The target was a SnoaL-like domain-containing protein from Actinomycetes.

Target sequence: MHPFRQAVENGDLAAAEALFADDVVFTSPIAFKPYPGKAVTAAFLRGAARVFEDFQYVREIVNVDGRDHALVFTAKVKGRVVHGCDFLHLNEDGLIDELTVMVRPLSAATALSEAMGAQFDRIQQEALGG

Starting minibinder sequence: GAEKKSRITLTFAEFLIEETENKIERWKQDGSLSEKERKGLISEARIRLGRHKRLKVALQKAIAQYIKEHS

In silico complex, binder last:
């Protein structure tokens, strides 16, 4: 089990954030453009943690060299069931330098987009250190 | 520092541009809205979109100038 999964399941977001490389790139399930940097990525992780209900990782798939992890999850957003996957890539130091999140179905992704949109001001303040 | 905060602010301006554009497209297609509701929502969103785009351009110029002066 990757330490990121353990940290998220324990609600220890500070531990999860410590696993991001400074140059991590986050690709959200909603926005087309990737989000560069640890501060922004960590802020979106904290925002997602406030939005997702009943979050549970249900499967982990690891490639041969251990550098790519796929963490399949279930959750709810405003009562809608969402299935998704957190794809982690690890750099040579074992830190997460790519986080890509994909979700389905479309109705749950739409609900997620709206719920995260309501969080944008707070997420931005957290990314800026506030 | 200030350059890092500008890059974070630019990132959020870009996300708000995309989010606002997506909202406008959803509202254009939303059959549950009255014509008055749809027009008002889109009009307000277009004003916000313009502000985000101007901020993006200003931040891109500031960051580019910083890089030129410090590289």
């Amino acid at each position: 089990m990757h330490p990121f999964r353990q940290a998220v399941e324990n609600g220890d977001l500070a531990a999860a954030e410590a696993l991001f490389a400074d140059d991590v790139v986050f690709t959200s399930p909603i926005a087309f453009k990737p989000y560069p940097g640890k501060a922004v990525t960590a802020a979106f992780l904290r925002g997602a943690a406030r939005v997702f209900e009943d979050f549970q990782y249900v499967r982990e798939i690891v490639n041969v060299d251990g550098r790519d992890h796929a963490l399949v999850f279930t959750a709810k957003v405003k009562g809608r069931v969402v299935h998704g996957c957190d794809f982690l890539h690890l750099n040579e130091d074992g830190l997460i330098d790519e986080l890509t999140v994909m979700v389905r179905p479309l109705s749950a992704a739409t609900a997620l987009s709206e719920a995260m949109g309501a969080q944008f001001d707070r997420i931005q303040q957290e990314a800026l250190g506030g | 520092g200030a350059e890092k905060k500008s890059r974070i602010t630019l990132t959020f301006a870009e996300f708000l541009i995309e989010e606002t554009e997506n909202k406008i497209e959803r509202w254009k297609q939303d059959g549950s809205l009255s014509e008055k509701e749809r027009k008002g929502l889109i009009s307000e969103a277009r004003i916000r979109l313009g502000r985000h785009k101007r901020l993006k351009v200003a931040l891109q110029k500031a960051i580019a100038q910083y890089i030129k002066e410090h590289s």

All structures and changes in binding described here were predicted by computation, not measured.

The first trial made the mutation E18D in the binder's first helix, where E18 lay against target A31 and F32 and hydrogen-bonded to the F32 backbone. Relative to the starting design, E18D was predicted to be neutral for binding. The shorter D18 gave up those contacts and only grazed target K33, suggesting that its retained negative charge mattered more than the hydrogen bond. The starting design remained the template, the best design so far and the basis of the next trial.

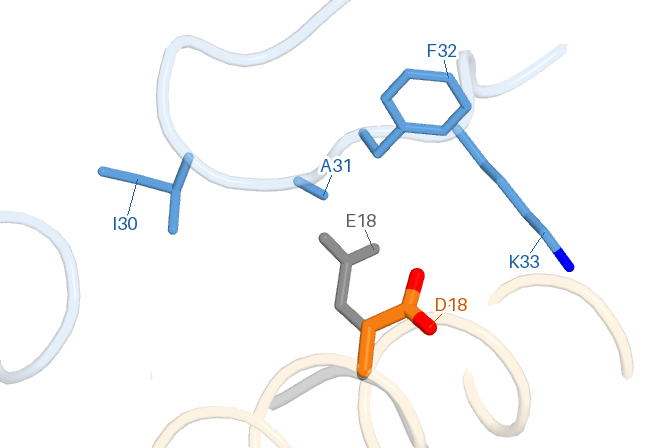
E18D beside target I30, A31, F32 and K33, with the old side chain in gray, the new one in orange and target residues in blue. Each close-up shows one of several predicted models, with close polar atoms joined by dashes; only those that persist from model to model count as bonds in the text.

The second trial, L16R, replaced a first-helix leucine that touched target F120. The mutation improved predicted affinity. R16 still rested on F120 and added a salt bridge to target D121 and a hydrogen bond to target Q124. Arginine probably suited this site because its aliphatic stem could cover the aromatic ring while its charged tip reached the polar residues nearby. L16R was carried forward.

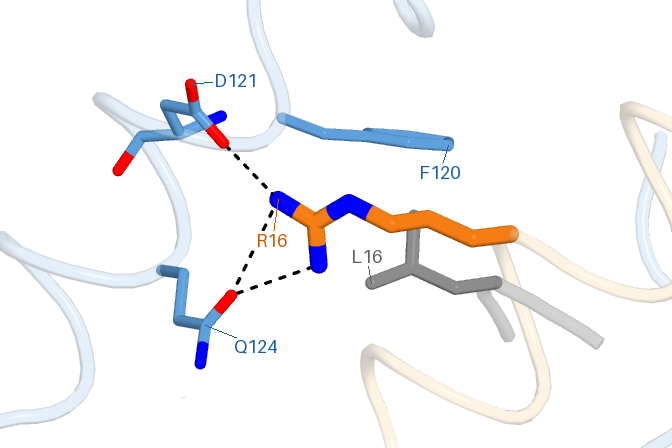
L16R with target F120, D121 and Q124.

Next, F12W enlarged a first-helix residue that sat among target F44, I123, Q124 and A127. In silico, it lowered affinity sharply. The variant could not be placed reliably on the target, so no contacts were assigned to W12. The indole may have been too bulky for this largely hydrophobic site, and F12 was retained.

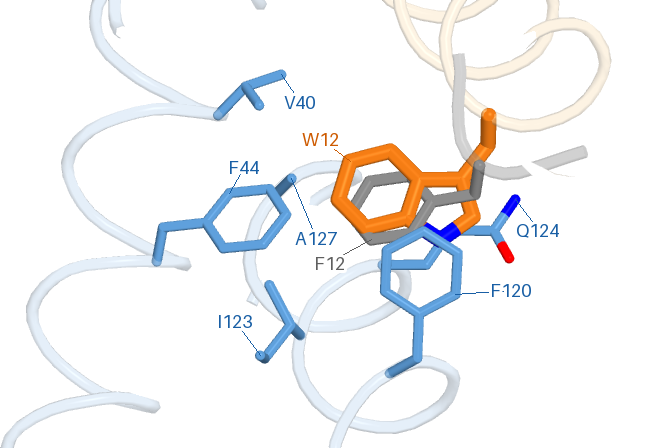
F12W among target V40, F44, F120, I123, Q124 and A127.

E18L put a nonpolar side chain in place of the glutamate that contacted target A31 and F32, including the F32 backbone. Given this mutation, the binder was expected to bind worse than the template. L18 touched only A31. Since aspartate had lost the hydrogen bond without penalty, removal of the negative charge near target K33 was the likelier cause. The template was unchanged.

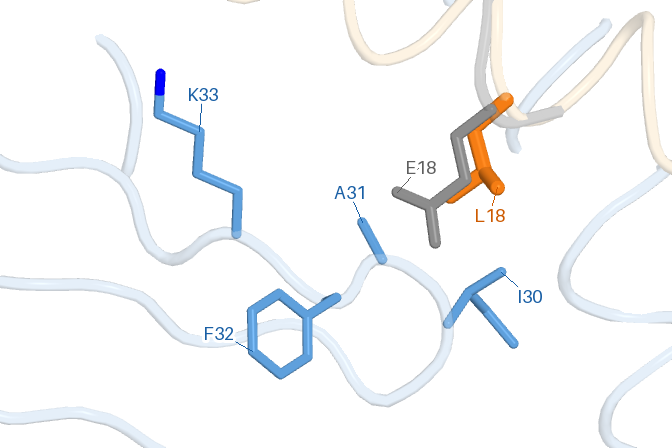
E18L beside the target loop from I30 to K33.

F12G removed the side chain that met target F44, I123, Q124 and A127. This variant was predicted to bind far less tightly than the template and was dropped. No dependable bound structure emerged. Glycine presumably left empty the space that the phenyl ring had filled, and it may also have destabilized the binder's helix.

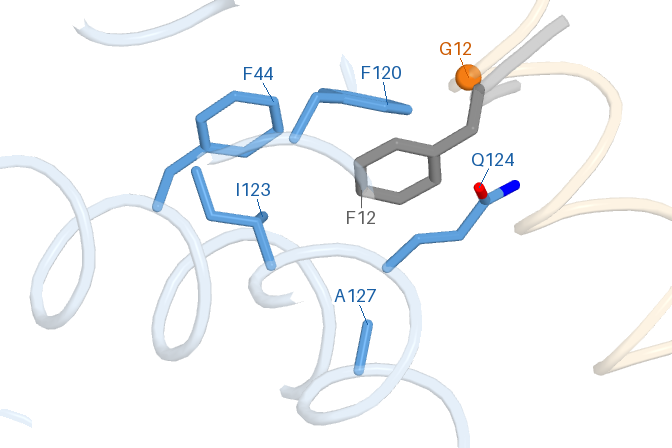
F12G with target F44, F120, I123, Q124 and A127.

E18R reversed the charge of the binder residue lying against target A31 and F32. With it introduced, computed affinity fell, and E18 was kept. R18 touched F32 without the backbone hydrogen bond. Elsewhere, binder F12 gained contact with target F120, while binder F15 and E19 parted from target F44 and F120, respectively. Together, the substitutions at position 18 suggested a preference for an acidic residue beside the target loop bearing K33.

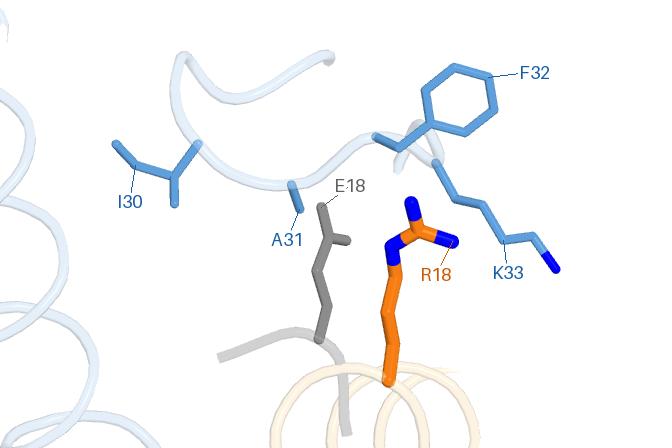
E18R with target I30, A31, F32 and K33.

E14R reversed another charge, one helical turn away, where binder E14 formed a salt bridge with target K33. The mutation was predicted to be detrimental to binding and was not adopted. R14 made no lasting contact with the target. Repulsion from the lysine may have kept the arginine from settling against it.

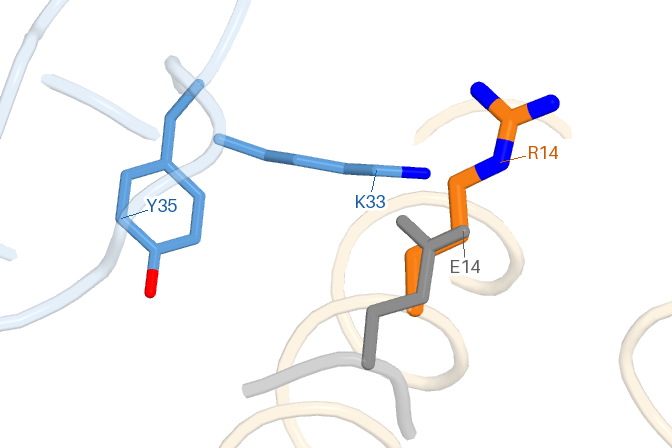
E14R near target K33 and Y35.

I8V shortened a first-helix isoleucine that contacted target V40, A127 and L128. It weakened modelled affinity, so I8 stayed. V8 reached the same residues, and the contacts alone did not explain the loss. With a methylene group less, valine may have filled this hydrophobic patch less snugly.

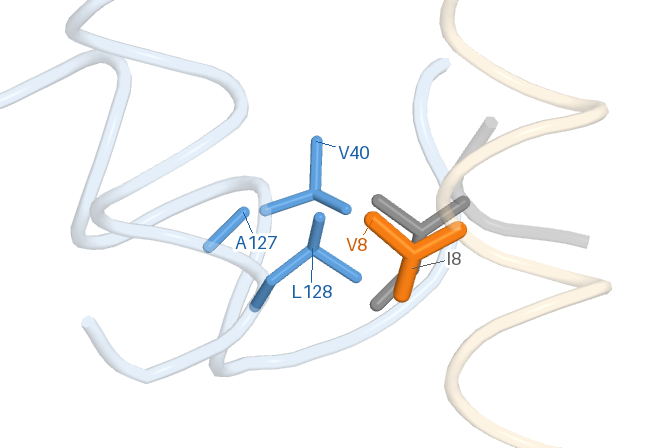
I8V against target V40, A127 and L128.

K5V altered a lysine near the binder's N terminus that leaned on target L128. In the calculations, it lowered affinity, and the template kept K5. V5 also touched L128, leaving the cause unclear. The shorter reach of valine, its lower helix propensity and the loss of charge were all possible contributors.

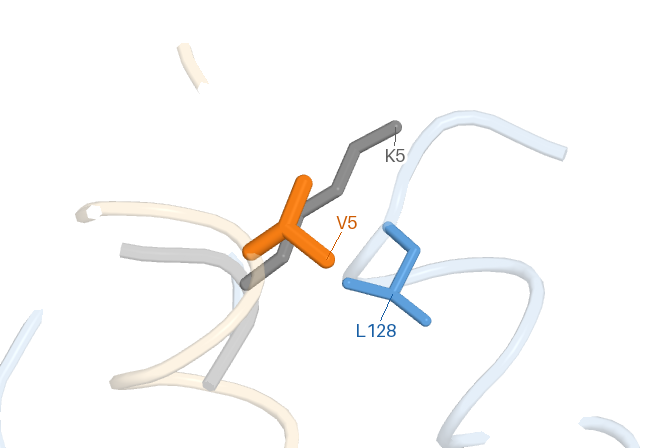
K5V beside target L128.

F15V placed a smaller hydrophobic residue in the middle of the first helix, where F15 touched target A31, Y35, F44 and F120. With this mutation, the binder was predicted to bind better than the template. V15 no longer reached A31 but kept the aromatic partners. The phenyl ring may have crowded a site that valine fitted more comfortably. F15V joined L16R in the template.

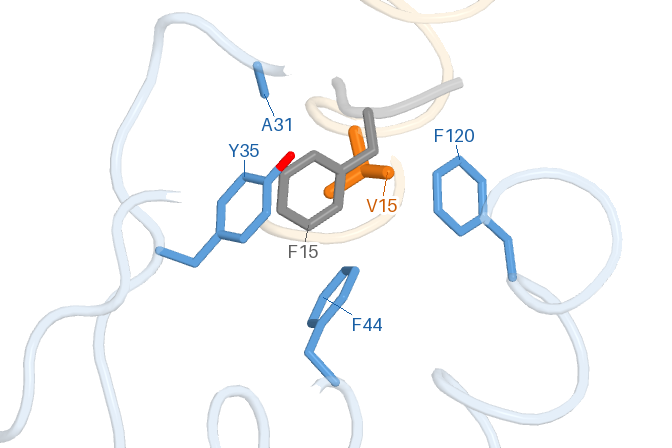
F15V among target A31, Y35, F44 and F120.

R16K kept the positive charge at a position where arginine engaged target F120, D121 and Q124. The variant was computed to bind much less tightly than the template and was set aside. K16 lay on F120 but formed neither the salt bridge nor the hydrogen bond. Binder T11 gained contact with target P36, and binder F12 with target Y35 and F120, whereas binder I8 lost target A127 and binder E19 lost target F120. Charge alone therefore seemed insufficient, and the reach and hydrogen-bonding geometry of the guanidinium group probably mattered.

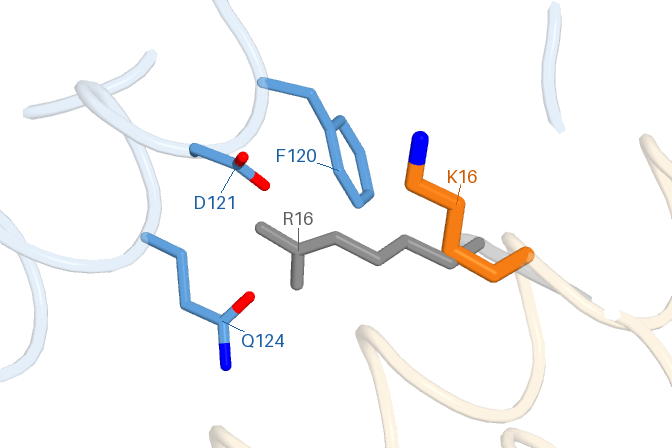
R16K with target F120, D121 and Q124.

E19H exchanged a first-helix glutamate that rested against target F120. On its introduction, predicted affinity rose. H19 kept the F120 contact, and binder R26, farther along the helix, came to touch target T110. An imidazole was plausibly a better neighbor for the phenyl ring than a carboxylate, although the new R26 contact may also have contributed. E19H was added to the template.

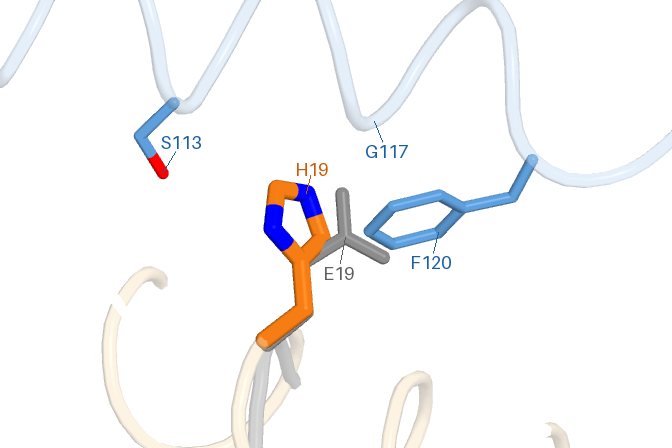
E19H near target S113, G117 and F120.

E14Y replaced the glutamate that, in this template, both lay along target K33 and formed a salt bridge with it. The predicted effect on binding was neutral, and the template stood. Y14 stayed against K33 without the ion pair. Packing between the ring and the lysine's aliphatic stem may have made up the difference.

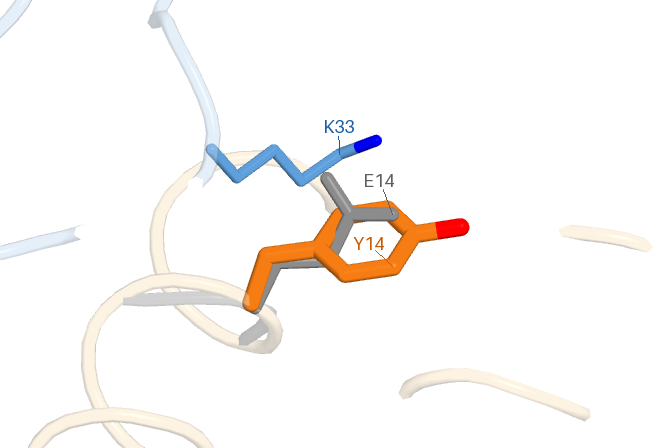
E14Y beside target K33.

V15Y introduced a phenol ring where binder V15 contacted target Y35, F44 and F120. It greatly weakened predicted affinity and was not kept. Y15 touched all of these and also target A31, as phenylalanine had. The wider contact brought no benefit, consistent with crowding by a large ring, perhaps compounded by the cost of burying a hydroxyl group.

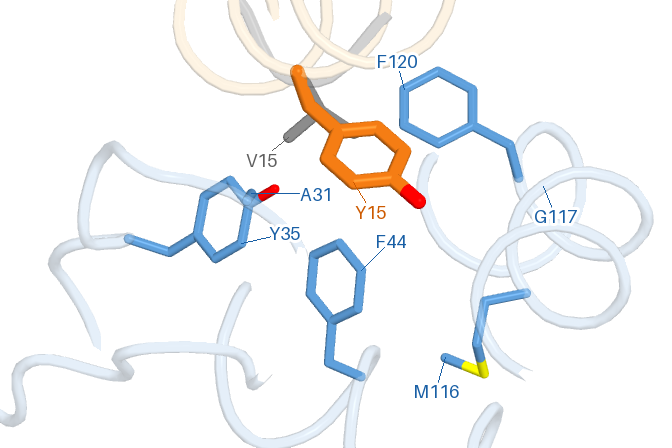
V15Y among target A31, Y35, F44, M116, G117 and F120.

F12D put a short acidic residue in place of the ring that now touched target V40, F44, I123, Q124 and A127. In silico, affinity dropped steeply, and the template kept F12. The bound arrangement was too uncertain for contacts to be assigned. Burying a carboxylate here would probably be costly, and the results with tryptophan, glycine and aspartate together implied a need for a hydrophobic group close to phenylalanine in size.

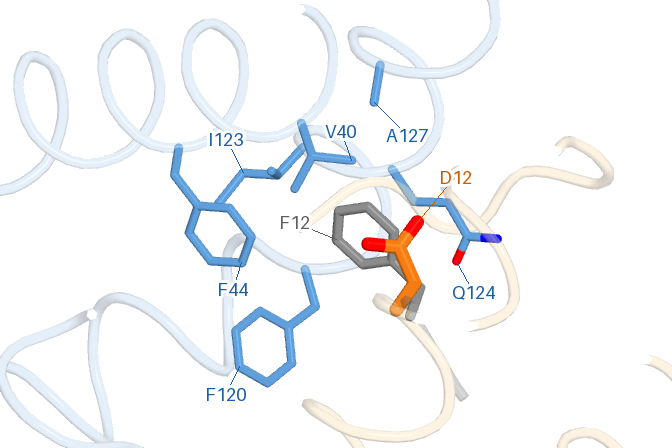
F12D, superimposed on the template's pose, with target V40, F44, F120, I123, Q124 and A127.

V15N substituted a polar residue of similar size for the valine facing target Y35, F44 and F120. So modified, the binder was expected to bind worse than the template. N15 left F44 and F120, touching target A31, K33 and Y35 and hydrogen-bonding to Y35 and the K33 backbone. Binder F12 gained contact with target Y35, but binder I8 and F12 both lost target A127, and binder E18 lost target A31. The new hydrogen bonds apparently did not repay the lost hydrophobic packing, and V15 was retained.

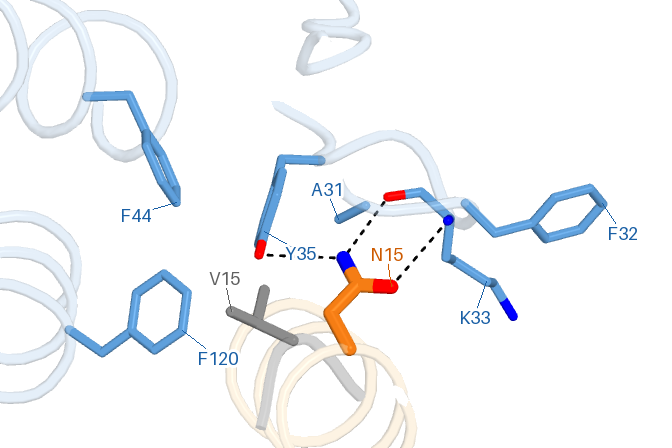
V15N with target A31, F32, K33, Y35, F44 and F120.

E14I placed a branched aliphatic residue where glutamate was paired with target K33. The variant was predicted to bind about as tightly as the template and was not carried forward. I14 stayed in contact with K33, binder E18 gained a hydrogen bond to the K33 backbone, and K56 in the binder's second helix brought a like charge close to that lysine. As with tyrosine, the salt bridge appeared dispensable when an uncharged side chain could lie against K33.

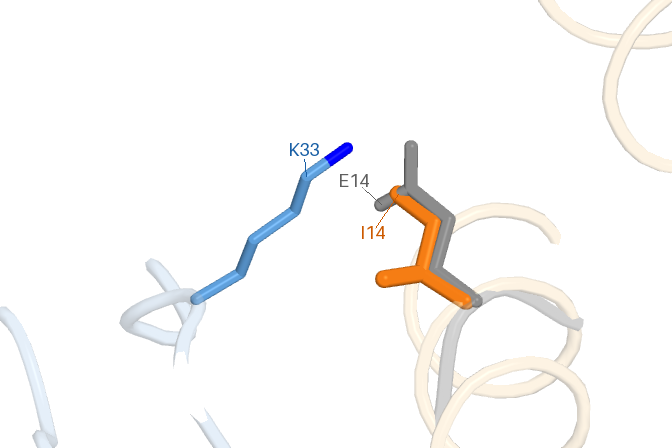
E14I beside target K33.

The best design overall was L16R/F15V/E19H. It ranked far above the starting design in predicted binding, and its interface was modelled with confidence.

Final sequence: GAEKKSRITLTFAEVRIEHTENKIERWKQDGSLSEKERKGLISEARIRLGRHKRLKVALQKAIAQYIKEHS

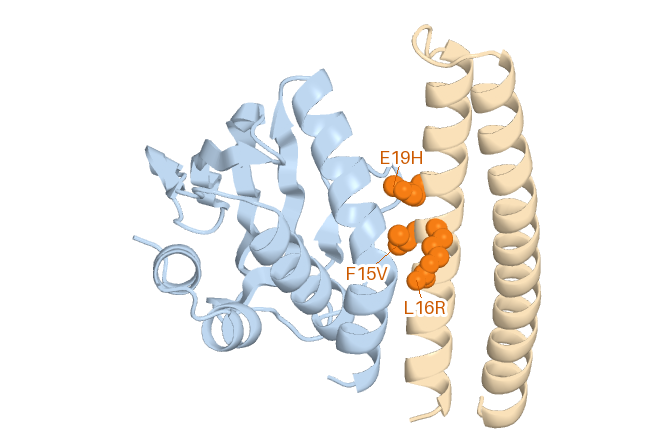
The whole final complex, with the target in pale blue, the binder in pale orange and the side chains of L16R/F15V/E19H as orange spheres.

The predictions favored a binder that presented one helix with a closely fitted hydrophobic center. Binder F12, set among target V40, F44, I123, Q124 and A127, tolerated none of the larger, smaller or charged replacements tried. Binder position 15 did best with a compact nonpolar valine against target Y35, F44 and F120, and less well with aromatic rings or an amide. Toward target A127 and L128, binder I8 and K5 were each preferred to valine. Binder T11 and R26 also touched the target, the former at Y35 and V40 and the latter at T110, but neither was varied.

Around this center, the predictions favored arginine at binder position 16, covering target F120 while reaching D121 and Q124, a role that lysine did not fill. Histidine was preferred to glutamate at binder position 19, also against F120. Beside the target loop from A31 to K33, binder position 18 was best kept acidic, with leucine and arginine both disfavored. Binder position 14 accepted glutamate, tyrosine or isoleucine, but the arginine result argued against a positive charge facing target K33.